# Variants of a helical minibinder against a YlbF family regulator

The starting design was a 63-residue, three-helix minibinder that lay against a largely helical surface of its target, a YlbF family regulator. Every structure and binding outcome described here was computed, and none came from an experiment.

Target: MMDEGKLSIPFFPDTEDIRQGTKKLTDMICHTEDYKCYQKDLTVLKEQEELYRKFKEFRGKSLYLQLEKGQEQYFEKIESLHSEYKDVLTEPVVVDFLSAEQRMCKLMRLVYDGIAENIKLDLSYMDEL

Starting design: SEKLKEYFNRFVAAVEADDDELFDRIEAEFREEFGDLGDEDARFSLYFVNYIRYNHLILHFPL

This is the structural model for those sequences.
Amino acid sequence: MMDEGKLSIPFFPDTEDIRQGTKKLTDMICHTEDYKCYQKDLTVLKEQEELYRKFKEFRGKSLYLQLEKGQEQYFEKIESLHSEYKDVLTEPVVVDFLSAEQRMCKLMRLVYDGIAENIKLDLSYMDEL
Amino acid sequence: SEKLKEYFNRFVAAVEADDDELFDRIEAEFREEFGDLGDEDARFSLYFVNYIRYNHLILHFPL
Repeated sequence: MMDEGKLSIPFFPDTEDIRQGTKKLTDMICHTEDYKCYQKDLTVLKEQEELYRKFKEFRGKSLYLQLEKGQEQYFEKIESLHSEYKDVLTEPVVVDFLSAEQRMCKLMRLVYDGIAENIKLDLSYMDEL
Repeated sequence: SEKLKEYFNRFVAAVEADDDELFDRIEAEFREEFGDLGDEDARFSLYFVNYIRYNHLILHFPL
């Protein structure tokens, strides 16, 4: 196997092509209205430092409850958490951010589903779980 | 409250199954049942399931 011509160019065309394709995809995602709204609404939320601190506290507790798989009374614990942070969760800047986050989530799921559908990896061993 | 809990459990199951079509169907049913009420509890229930969905995405495909 010979390196030809411009020896400063790596002989890894699949790797470089994959990196360029990845950059094109992420550029497309970052130019969507969903992404722009997400970043704008996040910036506005972060400008309210105490509100953002409490919101992050809520998000961390929500994640913790979710990681306790099989937990009894999950719905009731979420209701209690919601009640504890109701003042935070009713703020317009938080509501706007959450809506933007939901749209961003749907966009990212579209991307991941497209990858999974077009790259045929054998995951059939997961059916036995 | 009982109805909200039933929907919550259905949403969570759809998220854990990675079944977007099922999730969207459940959401359409939920919005038809509660959307005209202006019910704060119903609105926040949707926020909670969307948090769960977002966290599920991040935990399986970290950014």

Helix 3 of the binder supplied most of the interface. Its F44, Y47 and F48 rested on target H82, L89, L98 and I78, its I52 and N55 met target Q66, and its L57 reached target R109 and Y112. Helix 1 covered target Y74 and F75, while binder D18 and D20 formed salt bridges with target R109.

## D20->N, F44->M, F48->A and L57->F

The mutant combining D20->N, F44->M, F48->A and L57->F was predicted to bind more avidly than the starting design, and it became the parent sequence.

In helix 2, N20 hydrogen-bonded to target R109, giving up a salt bridge but removing a negative charge near target D113. In helix 3, M44 only grazed the target, and A48 lay against target H82 where F48 had met I78. The larger F57 kept target R109 and Y112 and also reached C105 and M108. Binder Y54 and N55 gained hydrogen bonds to target E101 and S62, respectively. Broader packing and less repulsion may have helped, but no single edit could be credited.

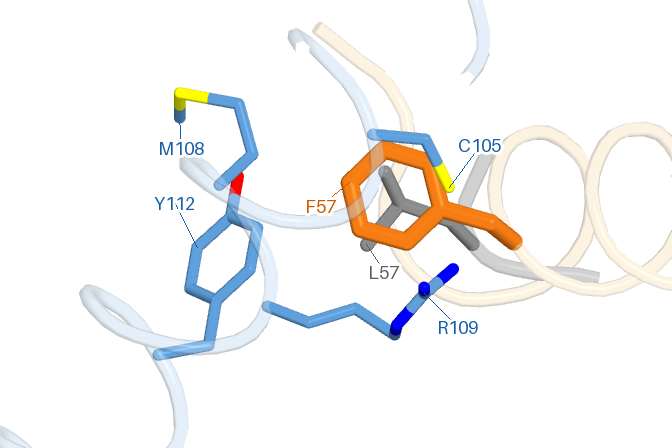
Binder L57->F beside target C105, M108, R109 and Y112, with the old side chain gray, the new one orange and target residues blue. In every panel, a dashed line is a polar contact in that particular model; the description keeps to bonds found in a majority of the models.

## R53->L and L63->A

With R53->L and L63->A, the modelled complex seemed more loosely bound, and the parent sequence was kept. In helix 3, L53 traded a like-charge approach to target R109 for packing against Q102 and K106. At the binder's C-terminus, A63 lost the leucine's contact with target Y112, and binder Y54 no longer hydrogen-bonded to target E101. Any relief of repulsion was apparently outweighed.

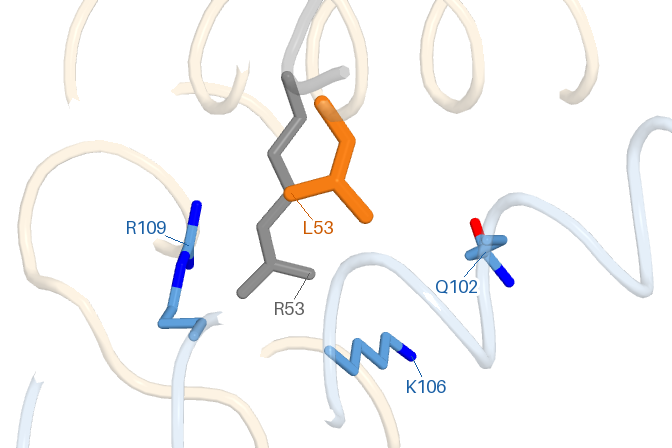
Binder R53->L with target Q102, K106 and R109.

## Y51->W

Y51->W pushed predicted binding neither up nor down and was not carried forward. The tyrosine, midway along helix 3, had rested on target F58, R59 and L98. Tryptophan kept these and added target F55 and H82, suggesting that the site had room for a larger ring but gained little from it.

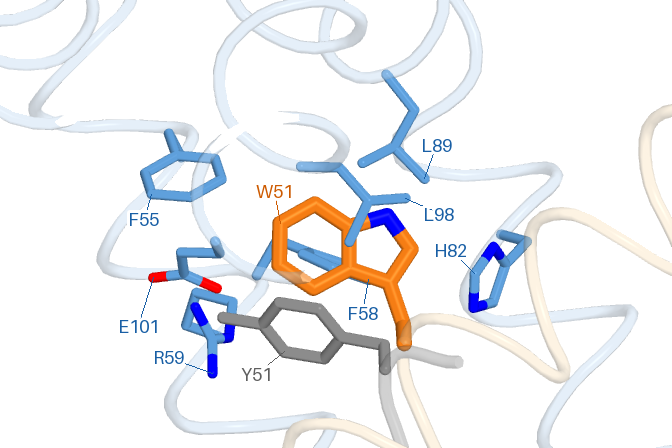
Binder Y51->W among target F55, F58, R59, H82 and L98.

## S1->D

Following S1->D, predicted binding was essentially unaltered, and serine was retained. The binder's N-terminal residue had only brushed target F75, and aspartate found no lasting partner. Binder L63 also slipped off target Y112, at no evident cost.

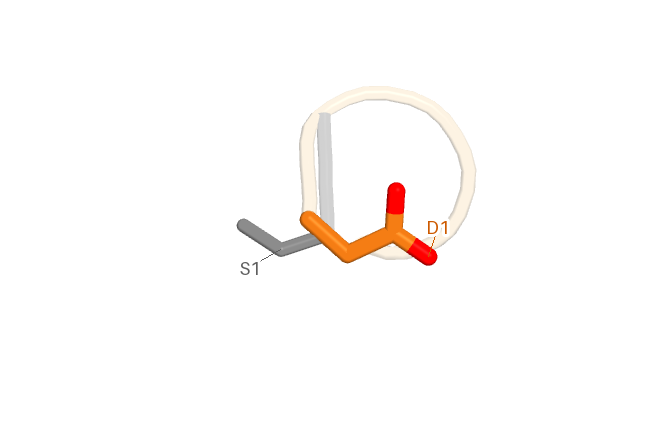
Binder S1->D, with no target residue near enough to draw.

## L59->P

The L59->P mutant was expected to bind less avidly than the parent sequence and was set aside. Binder L59, late in helix 3, had covered target L63 and L67, whereas the mutant could not be placed reliably. Proline lacks a backbone amide hydrogen, so it may have disturbed the helix end as well as removing hydrophobic packing.

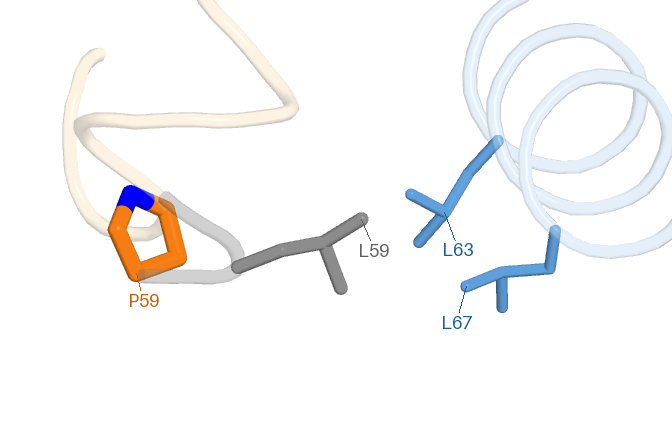
Binder L59->P laid onto the parent sequence's pose, beside target L63 and L67.

## N55->R

With N55->R, the modelled complex seemed far more loosely bound, so asparagine stayed. From helix 3, N55 had hydrogen-bonded to target S62 and Q66 while nestling against target L63. No dependable arrangement emerged for the mutant. A long, charged arginine probably could not fit where a short amide had satisfied two polar partners.

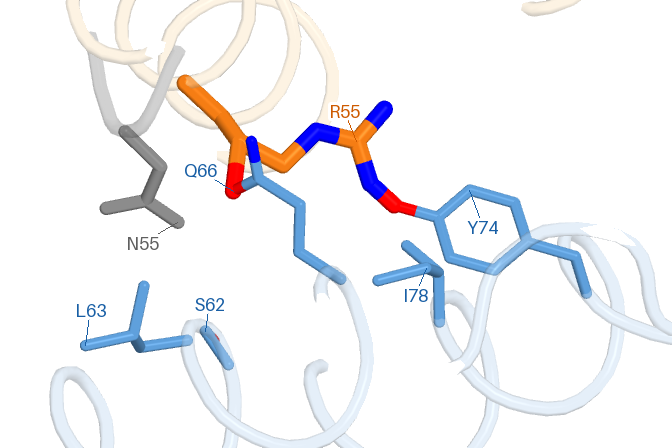
Binder N55->R with target S62, L63, Q66, Y74 and I78.

## N20->K and I52->W

Together, N20->K and I52->W pushed predicted binding sharply downward, and neither was kept. Binder N20 had hydrogen-bonded to target R109, and binder I52 had fitted against target Q66 and Y74, with a backbone hydrogen bond to Q66. The mutant's position was uncertain. Lysine may have repelled target R109, or tryptophan may have crowded the middle of the interface.

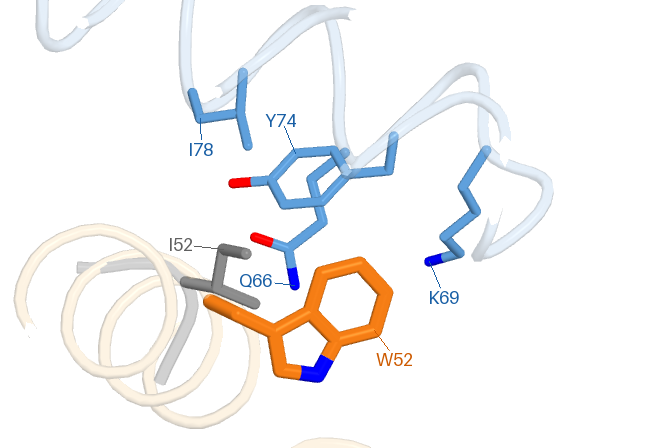
Binder I52->W with target Q66, K69, Y74 and I78.

## F8->V, Y51->F, N55->S and F61->I

Following F8->V, Y51->F, N55->S and F61->I, predicted binding was greatly reduced, and the parent sequence stood. The edits removed the rings that binder F8 had set against target Y74, F75 and I78 and that binder F61 had set against target Y112. They also took away the hydroxyl of binder Y51 and the amide that had linked target S62 and Q66. The mutant had no well-defined binding mode, and these losses could not be weighed separately.

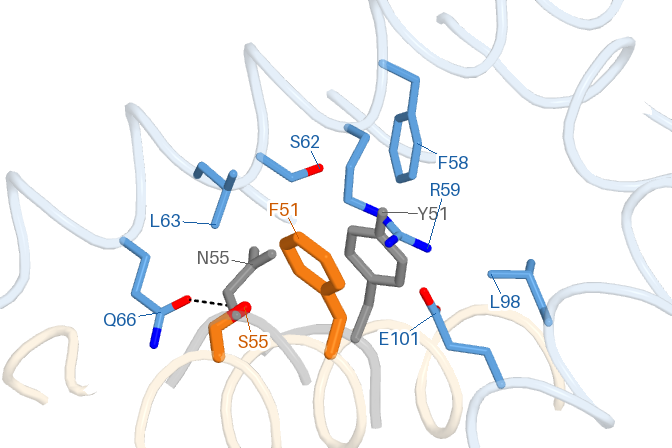
Binder Y51->F and N55->S with target F58, R59, S62, Q66 and L98.

## K5->R and L63->M

The mutant with K5->R and L63->M was predicted to bind about as well as the parent sequence, which was retained. In helix 1, R5 reproduced the lysine's packing against target F75 and its salt bridge with target E76. Binder M63 touched target M108 in place of Y112. Both edits preserved side-chain character, which plausibly explained the tolerance.

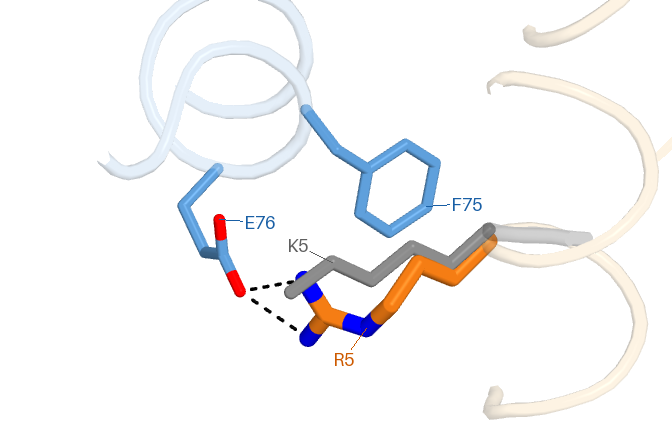
Binder K5->R with target F75 and E76.

## F8->I and L59->I

With F8->I and L59->I, the computed complex appeared less tightly bound, and both edits were dropped. Binder I59 still met target L63 and L67, but binder I8 reached only target F75, losing Y74 and I78. Nearby, binder K5 lost its hold on target F75 and E76. This pointed to poorer seating of helix 1 without its aromatic ring, although F8->I was not tested alone.

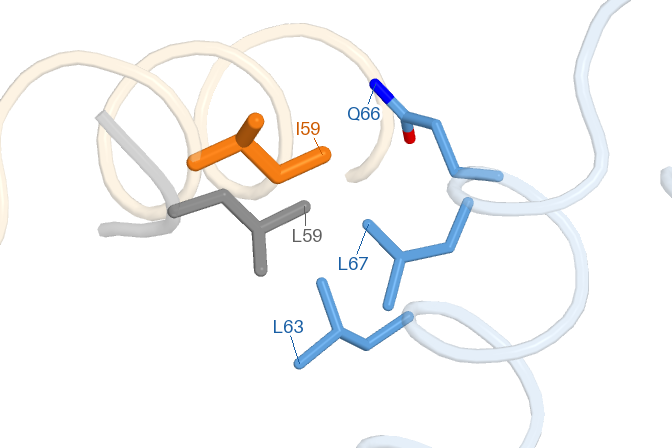
Binder L59->I with target L63, Q66 and L67.

## K5->L and F61->I

K5->L and F61->I moved predicted binding downward and were not adopted. Binder L5 still lay against target F75 but, being uncharged, could not form the salt bridge with E76. In the binder's C-terminal loop, I61 left target Y112 for target L63, Q66 and L67. The hydrogen bond from binder Y54 to target E101 also disappeared. Either the lost ion pair or the shifted loop could have contributed.

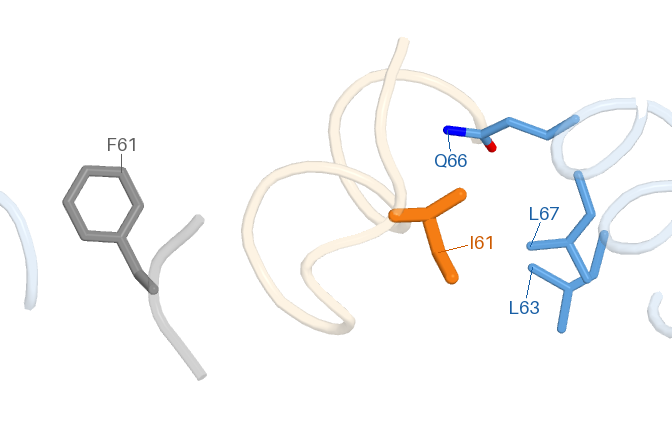
Binder F61->I near target L63, Q66 and L67, with the old binder laid onto the new pose.

## F8->Q, Y51->I, F57->G and L59->F

Following F8->Q, Y51->I, F57->G and L59->F, computed binding fell steeply, leaving the parent sequence in place. No trustworthy complex was obtained. The edits stripped aromatic rings from three target patches, around F75, F58 and Y112, and added bulk where the binder had met target L63 and L67. Glycine may also have destabilized helix 3, but the individual effects were unresolved.

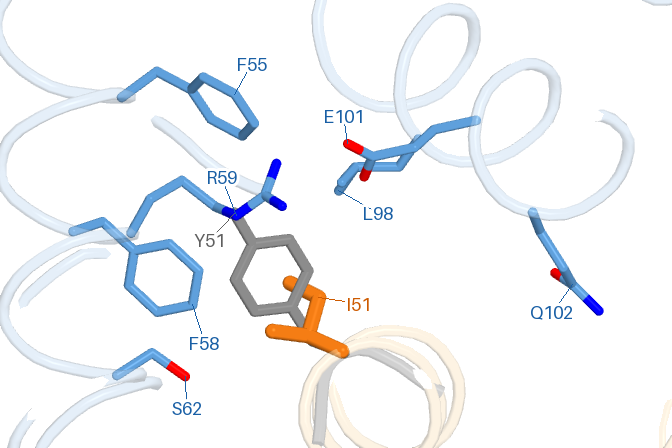
Binder Y51->I with target F55, F58, R59 and L98.

## F8->M and L63->P

The mutant carrying F8->M and L63->P was expected to bind far less avidly than the parent sequence and was discarded. Its placement was too uncertain to reveal new contacts. Flexible methionine may have been a poor substitute for a flat ring against target Y74, F75 and I78, while proline may have altered the binder's tail beside target Y112.

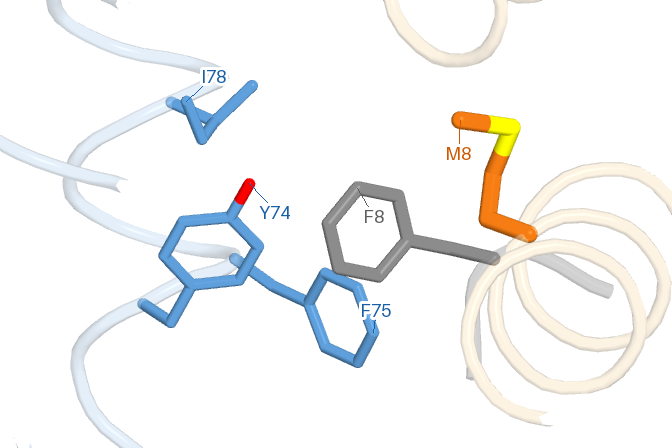
Binder F8->M with target Y74, F75 and I78.

## Y47->M and F61->Y

With Y47->M and F61->Y, the modelled complex seemed much more tightly bound, and this mutant became the parent sequence. In helix 3, Y47 had made only glancing contact with target V95, whereas M47 settled against target L89. In the loop, Y61 stayed on target Y112, as phenylalanine had. A flexible hydrophobic chain may have fitted better near target L89, but the edits were not separated, and the contacts did not explain so large a gain.

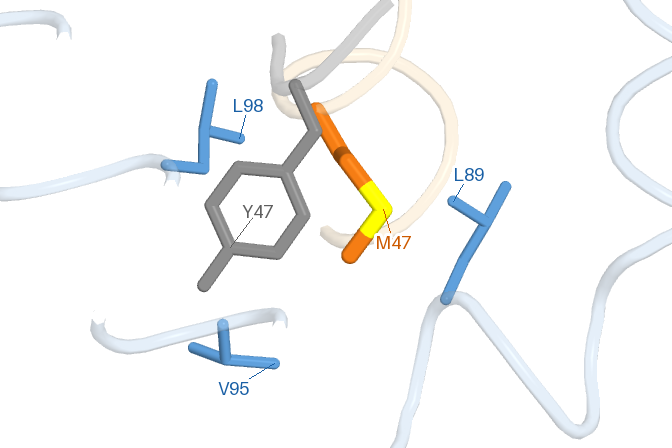
Binder Y47->M with target L89, V95 and L98.

## Y51->E

Y51->E pushed predicted binding upward and joined the parent sequence. In the preceding design, binder Y51 had lain among target F55, F58, R59, L89 and L98. Glutamate gave up much of that packing but kept target F58 and formed a salt bridge with R59. Since the larger tryptophan had earlier made little difference, complementing the arginine's charge appeared to matter more than covering surface.

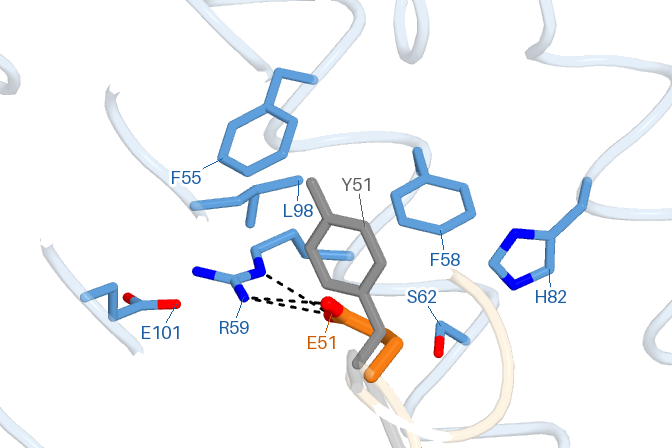
Binder Y51->E with target F55, F58, R59 and L98.

## Y54->E

Following Y54->E, predicted binding was reduced, and tyrosine was kept. Binder Y54, in helix 3, had leaned on target R59, E101 and C105. Glutamate hydrogen-bonded to the backbone of target Q102 but brought a negative charge next to target E101, and binder N55 lost its hydrogen bond to target S62. The side chain favored one turn earlier probably met repulsion here.

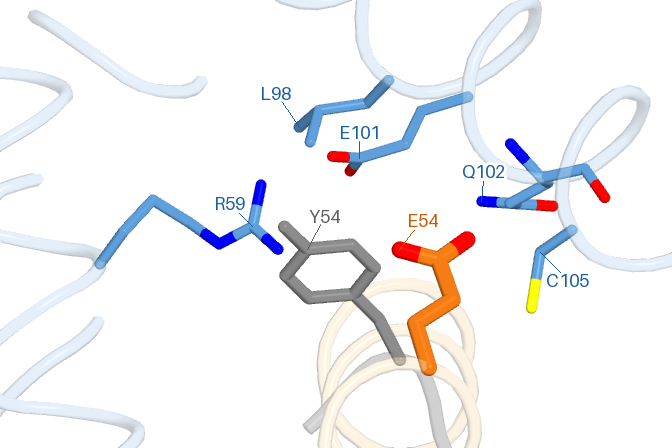
Binder Y54->E with target R59, E101, Q102 and C105.

## E40->S

The E40->S mutant was predicted to bind about as avidly as the parent sequence and was not taken further. Binder E40, early in helix 3, had formed a salt bridge with target K86, while serine made no persistent contact. That ion pair seemed to contribute little, as is common for salt bridges exposed to water.

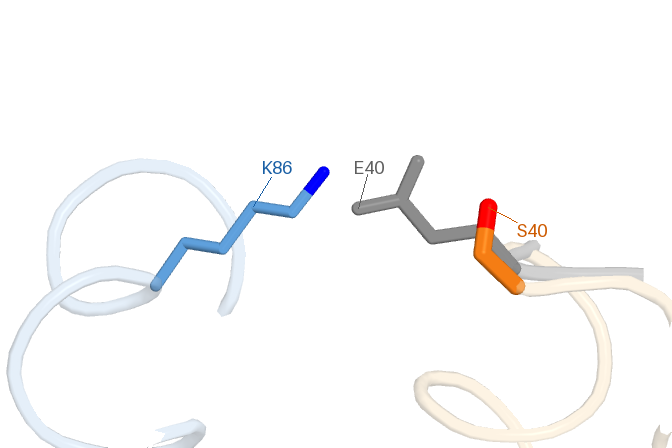
Binder E40->S with target K86.

## E51->K

With E51->K, the computed complex seemed much more loosely bound, so glutamate remained. Binder K51 found a salt bridge with target E101, but it placed a positive charge beside target R59, the glutamate's former partner. Binder M44 also shifted from target H82 and K86 to L89. The result supported the inference that target R59 set the charge preference at this position.

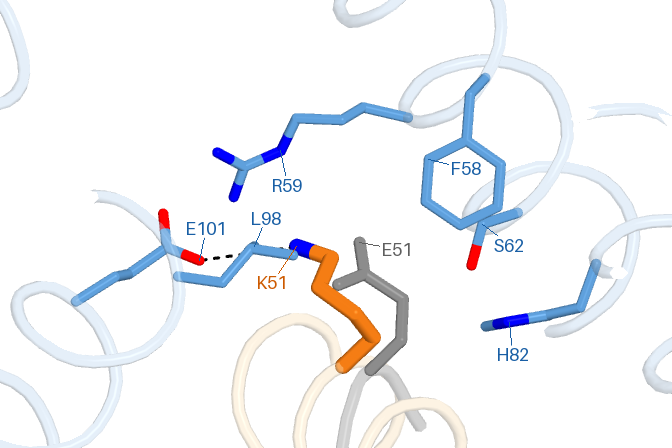
Binder E51->K with target F58, R59 and E101.

## The final design and the target's preferences

The best design carried D20->N, F44->M, Y47->M, F48->A, Y51->E, L57->F and F61->Y. It was predicted to bind far better than the starting design, and its interface was modelled with confidence.

Final design: SEKLKEYFNRFVAAVEADDNELFDRIEAEFREEFGDLGDEDARMSLMAVNEIRYNHFILHYPL

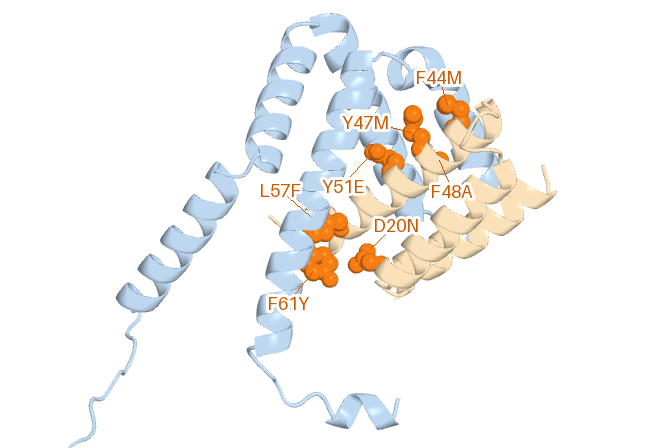
The whole final complex, with the target pale blue, the binder pale orange and side chains that differ from the start as orange spheres.

The predictions favored a binder whose helix 3 had a polar center between hydrophobic flanks. At the center, they preferred an acidic residue at position 51 for target R59, a compact amide at 55 for target S62 and Q66, and tyrosine over glutamate at 54 beside target E101. Single edits supported each of these preferences.

Evidence for the surrounding positions came mostly from combined edits and was less certain. The favored binder had methionine at 47 against target L89, isoleucine at 52 against target Q66 and Y74, leucine at 59 against target L63 and L67, and aromatic rings at 57 and 61 around target Y112. In helix 1, it kept phenylalanine at 8 on target Y74, F75 and I78, and a positive residue at 5 for target E76. Binder positions 1 and 40 tolerated the changes tried.

The predictions disfavored a positive charge at binder position 51, a negative charge at 54, arginine at 55 and proline at 59, along with every combination that replaced binder F8.